Target, a NIPSNAP domain-containing protein from Sphingomonas: MAQAQTQTSAPAPALDPRTAVYELRIYYPAPGKLSALNARFREHTLKLFAKHGMHNVAYWNEQPTGEAPEGRVVYVLAYPSRQARDASWKAFGEDPEWRAVAASSEAAGKLVTKVDSVFMTLADYSPRITLPR
Starting binder, a 79-residue minibinder: VKFNKKEIKSQEEGDAFIEKIKNGEAKEAFEEYGLSEKDLDAFLAYLDWFLVESNEPVPMEEVEKQFDSFIAEAVAALQ

A model of the two together, with the target as the first chain:
Amino acid sequence: MAQAQTQTSAPAPALDPRTAVYELRIYYPAPGKLSALNARFREHTLKLFAKHGMHNVAYWNEQPTGEAPEGRVVYVLAYPSRQARDASWKAFGEDPEWRAVAASSEAAGKLVTKVDSVFMTLADYSPRITLPR
Amino acid sequence: VKFNKKEIKSQEEGDAFIEKIKNGEAKEAFEEYGLSEKDLDAFLAYLDWFLVESNEPVPMEEVEKQFDSFIAEAVAALQ
Repeated sequence: MAQAQTQTSAPAPALDPRTAVYELRIYYPAPGKLSALNARFREHTLKLFAKHGMHNVAYWNEQPTGEAPEGRVVYVLAYPSRQARDASWKAFGEDPEWRAVAASSEAAGKLVTKVDSVFMTLADYSPRITLPR
Repeated sequence: VKFNKKEIKSQEEGDAFIEKIKNGEAKEAFEEYGLSEKDLDAFLAYLDWFLVESNEPVPMEEVEKQFDSFIAEAVAALQ
């Protein structure tokens, strides 16, 4: 088990997709920083979100256009409640592991200049969503 | 550490605040605790991330907590 970091156990309680609170987040990369921002998500952020009970639903890169050659990063997290969301974000932000990642990844300047956030619940007509543990 | 400011209301205010304290209150505090300029730069990068992630005005009390927490961790790491 220690030699293989398998997902053989459920480290967090299962989240019911029908009652979860979802947060749509839109990250606006600083000029020239989209690749570094995606690398931080891939290499660090998703794991740290999961560590703190922030359920990764999906991540999208906005399709580039002639007017916007670098797109935004759009993603959705799920939580048991708004209160749980606030607690998870606080714990995540205070995590020394995340603090080190944030500091090192932005040593040459910020990666993100703006974040938009929209809280949502699953509409009753929506196809089923599978949430990671 | 205390800052004589009530809150940070915007990204522009956050950027100005960080630039102001880099050569003042934050630098002085880090020097007092025996922390390096590298430690200060790391904290300021983290604080910038923290302020961008906040979608609403950030009370200065919250910034002060982040400052104190970071300093405590950095001092402990000197052992």

The binder sits where a helical stretch of the target meets a strand and a loop. The target's helices supply R40, R85, W89, F92, G93, E94, W98, R99, A102, A103 and E106; its strands add R25, Y27, T113, K114, V115 and S117; its loops add A107, K110 and V112. So the surface mixes aromatic and small residues with a good deal of positive charge.

The starting binder meets it mainly through helix 2. W49 lies against F92, G93, W98 and A102, Y46 reaches G93 and R99, and E53 pairs with R25. Helix 3 gathers around R99, and D15 on helix 1 pairs with K110. Every structure and every binding effect described here is a computational prediction, not a measurement. Each variant is compared with the running best at that point.

What does Q66I, on helix 3, do to the binder's affinity for the target? Affinity is predicted to increase, and the mutation is carried forward. In the start, Q66 hydrogen-bonds to the target's R99. I66 gives that up and makes no lasting contact with the target, so the contacts don't explain the gain. One possibility is that the polar glutamine paid more to leave water than its bond returned.

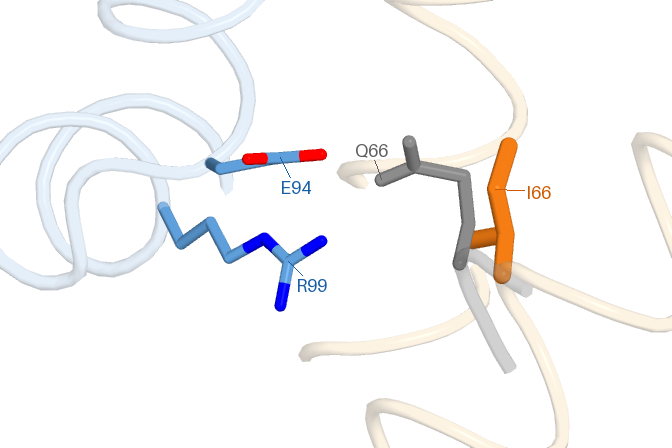
Q66I close-up, with the old side chain in gray, the new one in orange and target residues E94 and R99 in blue. The close-ups each come from a single predicted structure, whose polar contacts are dashed; the text counts only contacts that most of the models share.

Does E53Y, on helix 2, favour or disfavour binding? It is predicted to disfavour it strongly, so E53 stays. E53 forms a salt bridge with the target's R25 and a hydrogen bond to Y27. With Y53 the model no longer places the binder with any confidence. Tyrosine carries no negative charge to answer R25, which probably accounts for much of the loss.

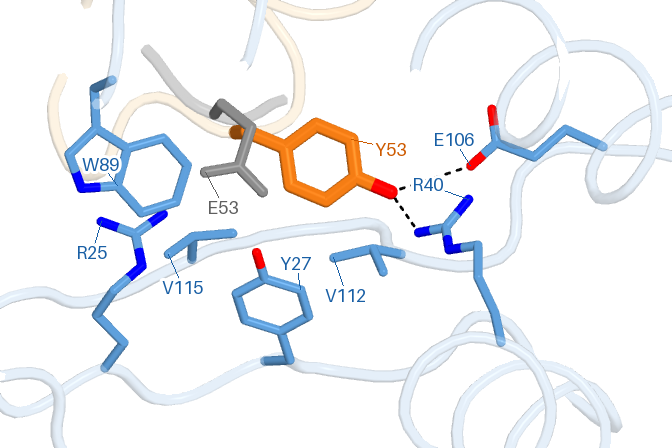
E53Y close-up, with target residues including R25, Y27 and W89.

Would Y46A, also on helix 2, make the binder stick better? No, the prediction is much worse binding, and the running best is unchanged. Y46 uses its side chain to hydrogen-bond to the backbone of the target's G93, and it also rests on R99. Alanine has neither the hydroxyl nor the ring, so both interactions are presumably out of reach, and no reliable pose emerges.

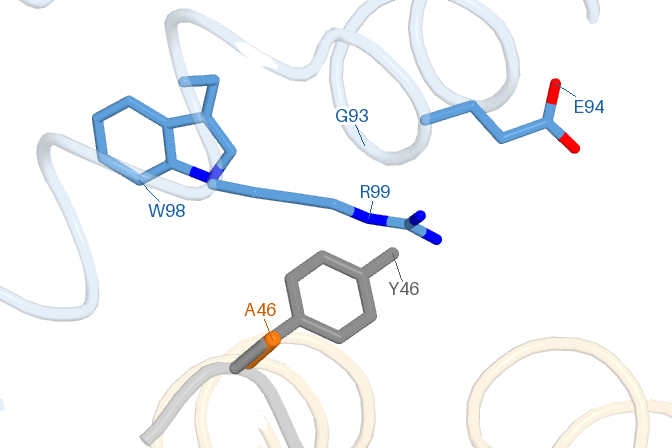
Y46A close-up, with target residues G93, E94, W98 and R99.

Is F70E, on helix 3, affinity-enhancing, affinity-reducing or affinity-neutral? Strongly affinity-reducing, by prediction, and it is dropped. F70 lies against the target's R99. A glutamate there might look like a natural partner for arginine, yet the modelled complex loses its dependable placement. The likeliest reading is that this spot needs the phenylalanine's greasy ring more than another charge.

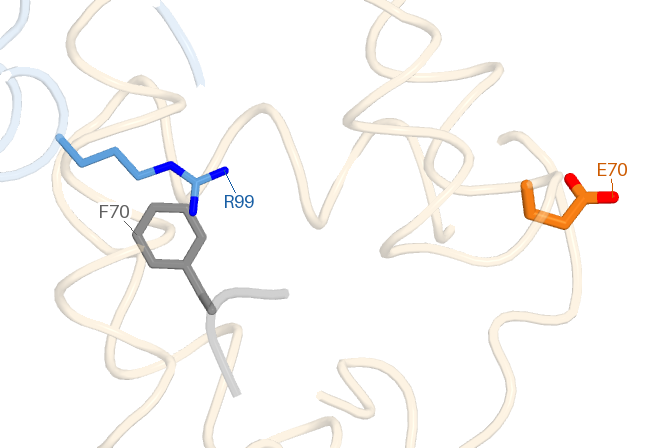
F70E close-up, the variant laid onto the earlier design's pose, with target residue R99.

Is the F70Y variant a stronger or weaker binder than the running best? Neither: it is predicted to be about on par, and F70 is kept. Y70 loses the steady contact that F70 has with the target's R99, but the prediction hardly moves. Tyrosine keeps an aromatic ring, which may be why it is tolerated where glutamate is not.

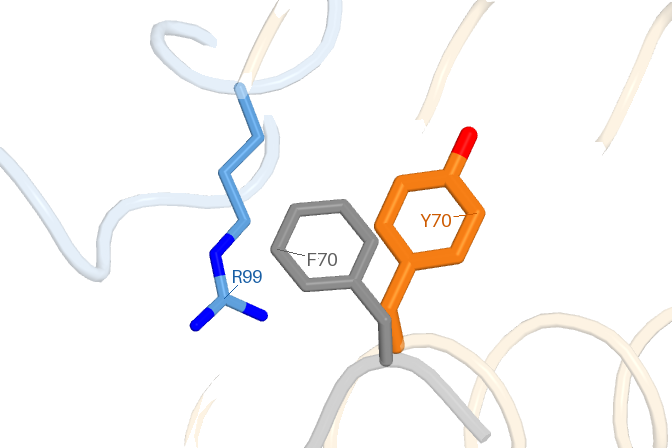
F70Y close-up, with target residue R99.

How does V52L, on helix 2, affect affinity? Affinity is predicted to fall sharply, and V52 stays. This is a surprise on contacts alone: V52 touches the target's V112 and K114, while L52 touches those two plus T113 and V115. Elsewhere, D48 loses its packing against K110. Perhaps the larger leucine crowds the site, though the contacts don't settle it.

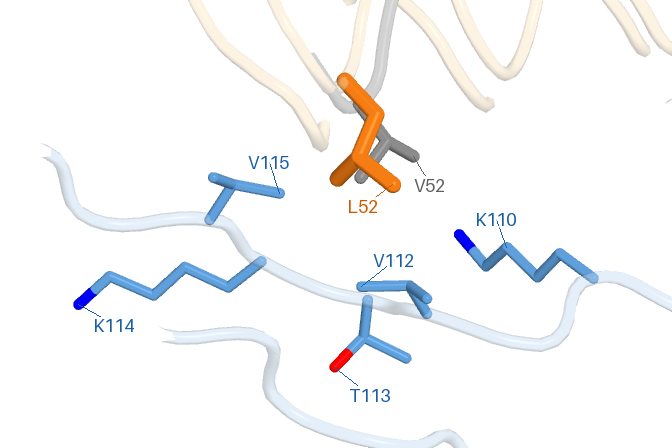
V52L close-up, with target residues K110, V112, T113, K114 and V115.

Does W49Y, on helix 2, favour binding or disfavour it? It is predicted to disfavour it by a wide margin, and the mutation is not kept. W49 lies against the target's F92, G93 and W98. Y49 leaves the model without a trustworthy pose. Tyrosine is aromatic too, but smaller and more polar, so it probably fills this greasy patch less well.

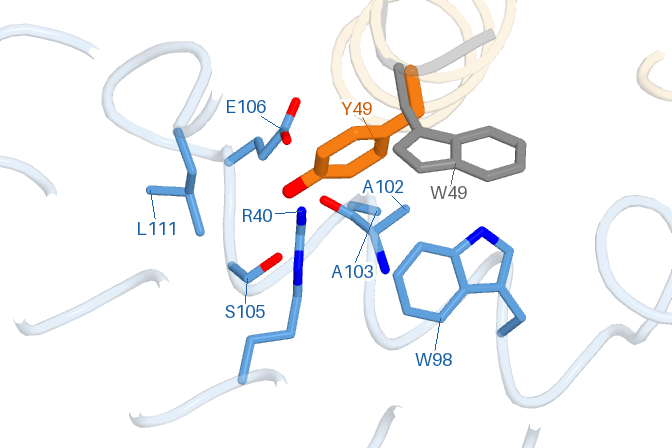
W49Y close-up, the variant laid onto the earlier design's pose, with target residues including W98, A102 and A103.

What about F70M: does it improve binding? No, it is predicted to make binding far worse, so F70 remains. Methionine is greasy, as phenylalanine is, but it has no ring, and the modelled binder loses its secure place beside the target's R99. Set beside the tolerated tyrosine, this suggests that aromaticity matters here, not just greasiness.

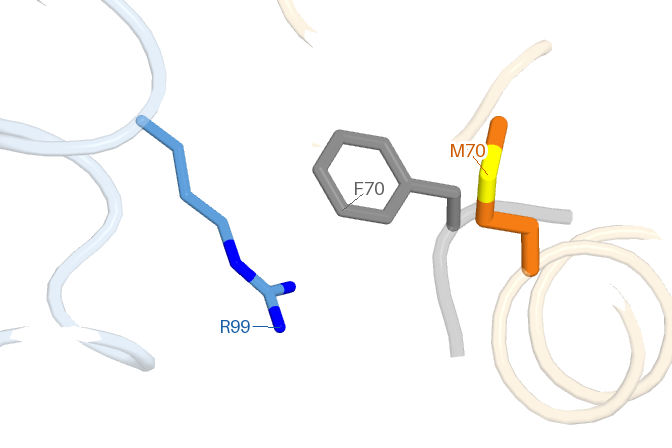
F70M close-up, the variant laid onto the earlier design's pose, with target residue R99.

How would S69V, on helix 3, be categorised? As affinity-enhancing, by prediction, and it joins Q66I in the running best. S69 hydrogen-bonds to the target's R99, whereas V69 only grazes it. A hydrogen bond is lost and the prediction still improves, so contacts alone don't explain it. Swapping a polar side chain for a greasy one may simply suit this edge of the interface.

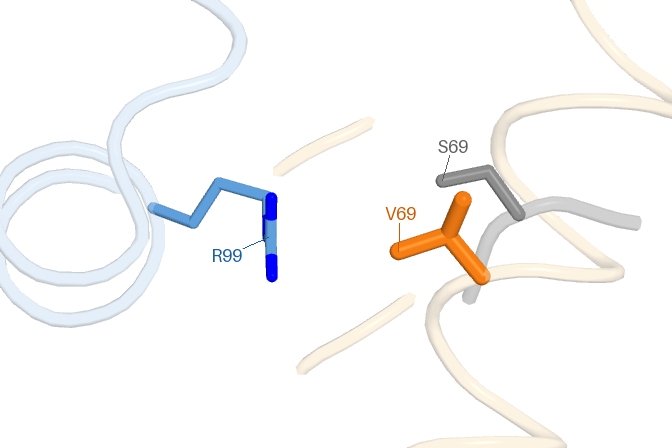
S69V close-up, with target residue R99.

Is the Y46D variant stronger or weaker than the running best? Much weaker, according to the prediction, and Y46 is retained. D46 brings a negative charge near the target's R99, which could sound attractive, but it lacks the tyrosine's ring and reach. The confident placement beside G93 and R99 disappears, so the charge evidently doesn't make up for what is removed.

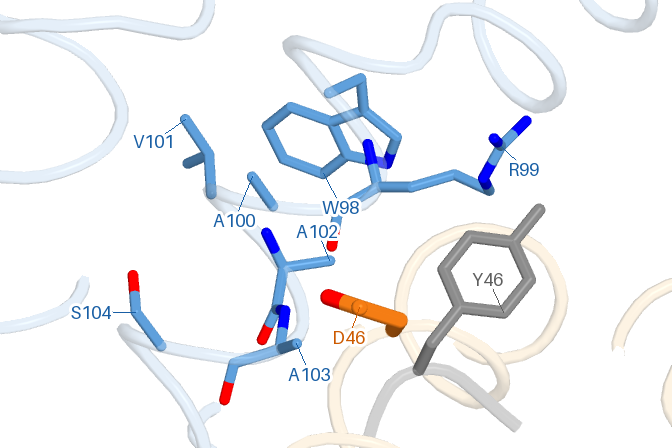
Y46D close-up, the variant laid onto the earlier design's pose, with target residues including W98, R99 and A102.

Does the longer acid fare differently, and what does Y46E do to affinity? Affinity is again predicted to drop steeply, and the mutation is set aside. E46 extends further than aspartate but still has no aromatic ring to lay on the target's R99, and no reliable pose results. Across alanine, aspartate and glutamate, nothing replaces what Y46 offers.

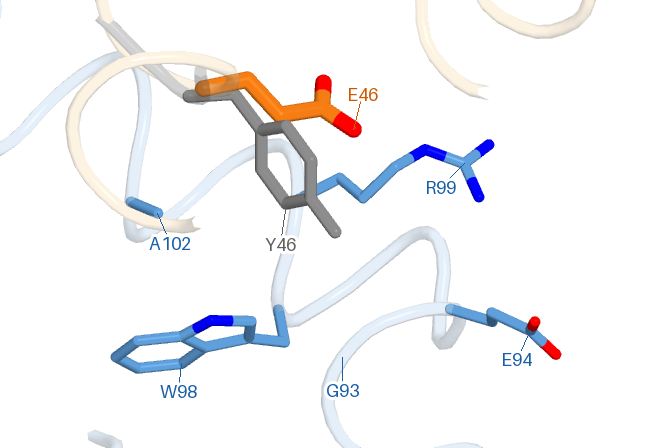
Y46E close-up, the variant laid onto the earlier design's pose, with target residues including G93, E94 and R99.

Does N55I, in the loop after helix 2, favour or disfavour binding? It does neither, by prediction, and N55 is kept. N55 only skims the target's V115 and S117, while I55 settles against S117 and F119. That is more greasy contact, with no clear benefit, which hints that this edge contributes little to the predicted binding.

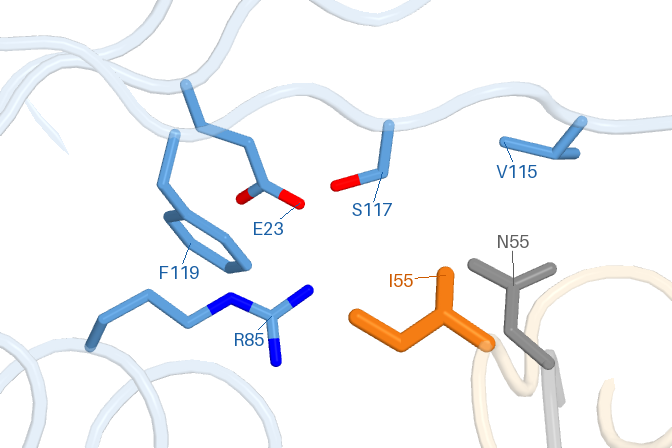
N55I close-up, with target residues including V115, S117 and F119.

Does E73I, on helix 3, help the binder hold on? No, it is predicted to make binding far worse, and E73 stays. E73 forms a salt bridge with the target's R99. Isoleucine has no charge with which to keep it, and the model loses confidence in the pose. The missing charge is the plainest explanation.

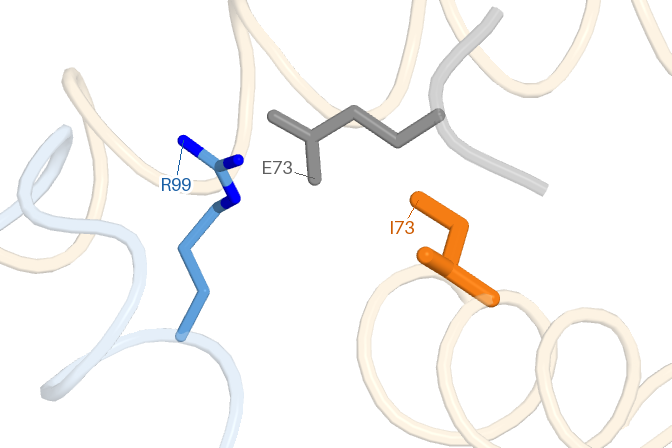
E73I close-up, the variant laid onto the earlier design's pose, with target residue R99.

Is A45Q, on helix 2, enhancing, reducing or neutral for affinity? Strongly reducing, as predicted, so A45 is unchanged. The small A45 nestles against the target's A103 and E106. Glutamine is much bulkier and polar, and no secure pose survives. Lack of room is a reasonable inference, since the target's side of this contact is lined with alanines.

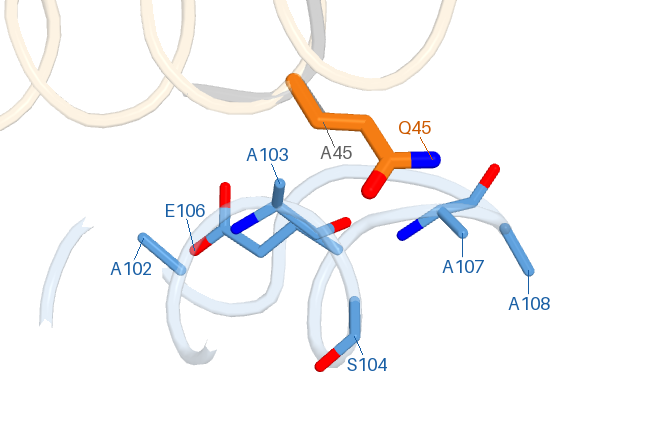
A45Q close-up, the variant laid onto the earlier design's pose, with target residues including A102, A103 and E106.

Is the W49F variant a stronger binder, or a weaker one? Considerably weaker, by prediction, and W49 holds its place. W49 covers the target's F92, G93, W98 and A102. Phenylalanine is fully greasy but smaller, and the model can't place the binder reliably. With tyrosine failing here as well, an aromatic ring alone seems insufficient; tryptophan's size appears to count.

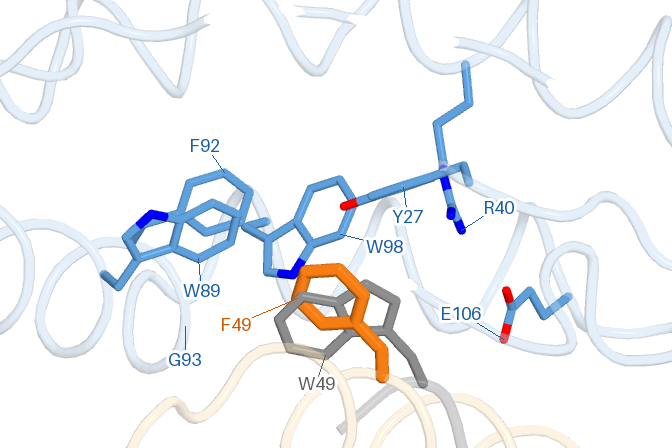
W49F close-up, with target residues including F92, G93 and W98.

What effect does E73W have on affinity? A large predicted decrease, so E73 is kept once more. W73 finds no stable contact with the target, and the salt bridge to R99 is gone. E53 gains some packing on Y27, which evidently doesn't compensate. Isoleucine and tryptophan differ greatly in size but both lack the negative charge, which again points to charge as the key.

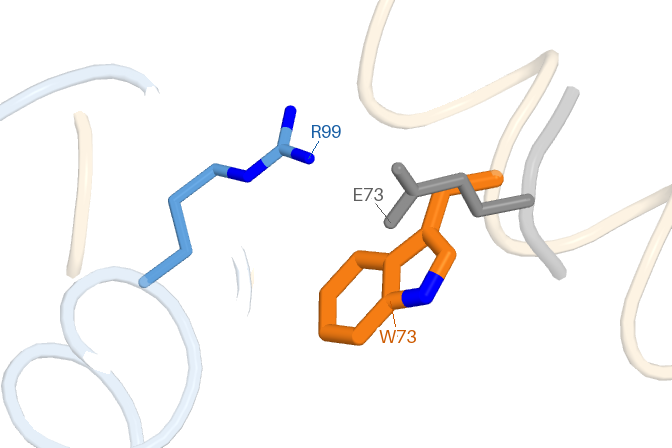
E73W close-up, with target residue R99.

Does A45G, which trims helix 2 even further, favour binding? Yes, it is predicted to favour it, and the mutation is carried forward with Q66I and S69V. G45 only brushes the target's A102, A103, E106 and A107. Nearby, Y46 now also packs on A103, E53 on W89 and V69 on R99, while D48 loses its salt bridge with K110 but also its closeness to the like-charged E106. Less bulk may let the neighbours settle closer.

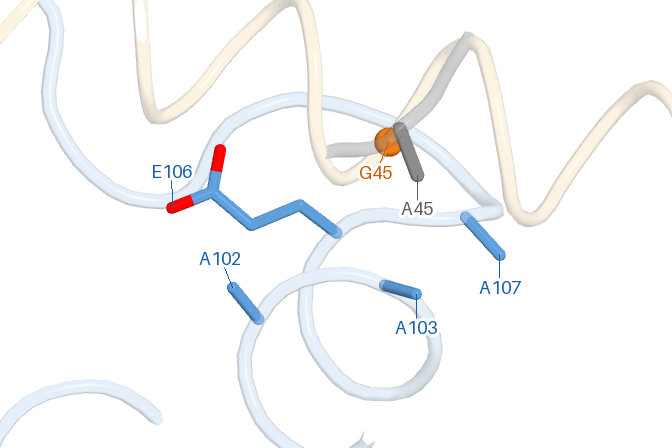
A45G close-up, with target residues A102, A103, E106 and A107.

Does D48E, on helix 2, make the binder stick better? No, binding is predicted to stay roughly where it was, and D48 is kept. Both D48 and E48 pack on the target's K110, and the backbone of W49 gains a hydrogen bond to E106. The mutation preserves the negative charge, which fits the lack of change.

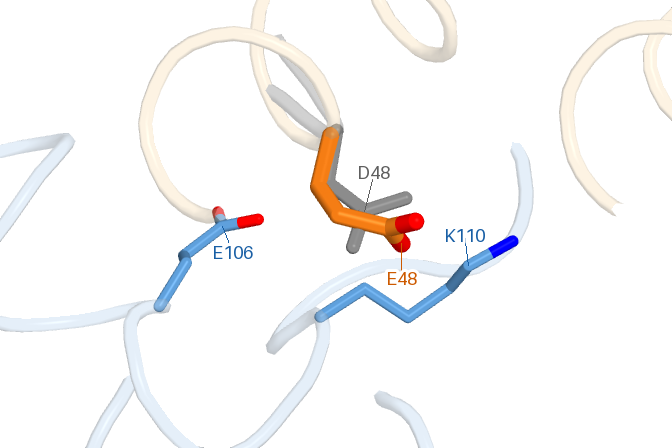
D48E close-up, with target residues E106 and K110.

The best design overall is therefore the start plus Q66I, S69V and A45G, and it is predicted to bind far better than the start.

Final binder: VKFNKKEIKSQEEGDAFIEKIKNGEAKEAFEEYGLSEKDLDAFLGYLDWFLVESNEPVPMEEVEKIFDVFIAEAVAALQ

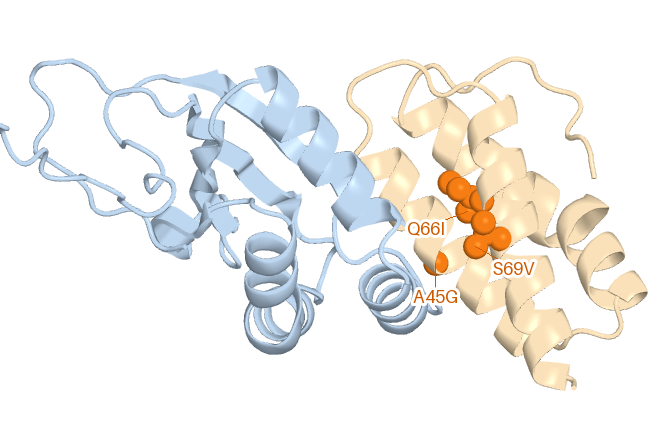
The whole final complex, with the target in pale blue, the binder in pale orange and the side chains that differ from the start as orange spheres.

What does this target want from a binder? The predictions favor a helix whose large aromatic residues meet the patch around F92, G93, W98 and R99. Position 49 needs tryptophan, as neither smaller aromatic holds up. Position 46 needs tyrosine, and position 70 an aromatic ring, either phenylalanine or tyrosine.

Acids belong opposite the target's arginines: E73 faces R99, and E53 faces R25, though only one replacement was modelled at 53. At 48, near K110, either acid serves. Position 45 should stay very small, with glycine predicted better than alanine and glutamine far worse. Valine suits position 52 better than leucine.

Around R99, more polarity is not automatically better. Isoleucine at 66 and valine at 69 are each predicted to improve on a side chain that hydrogen-bonds to that arginine, for reasons the contacts leave open. The things to avoid are bulk at 45, lost charge at 73, and acids in place of the aromatics at 46 and 70. Extra contact is no guarantee either, as V52L and N55I both show.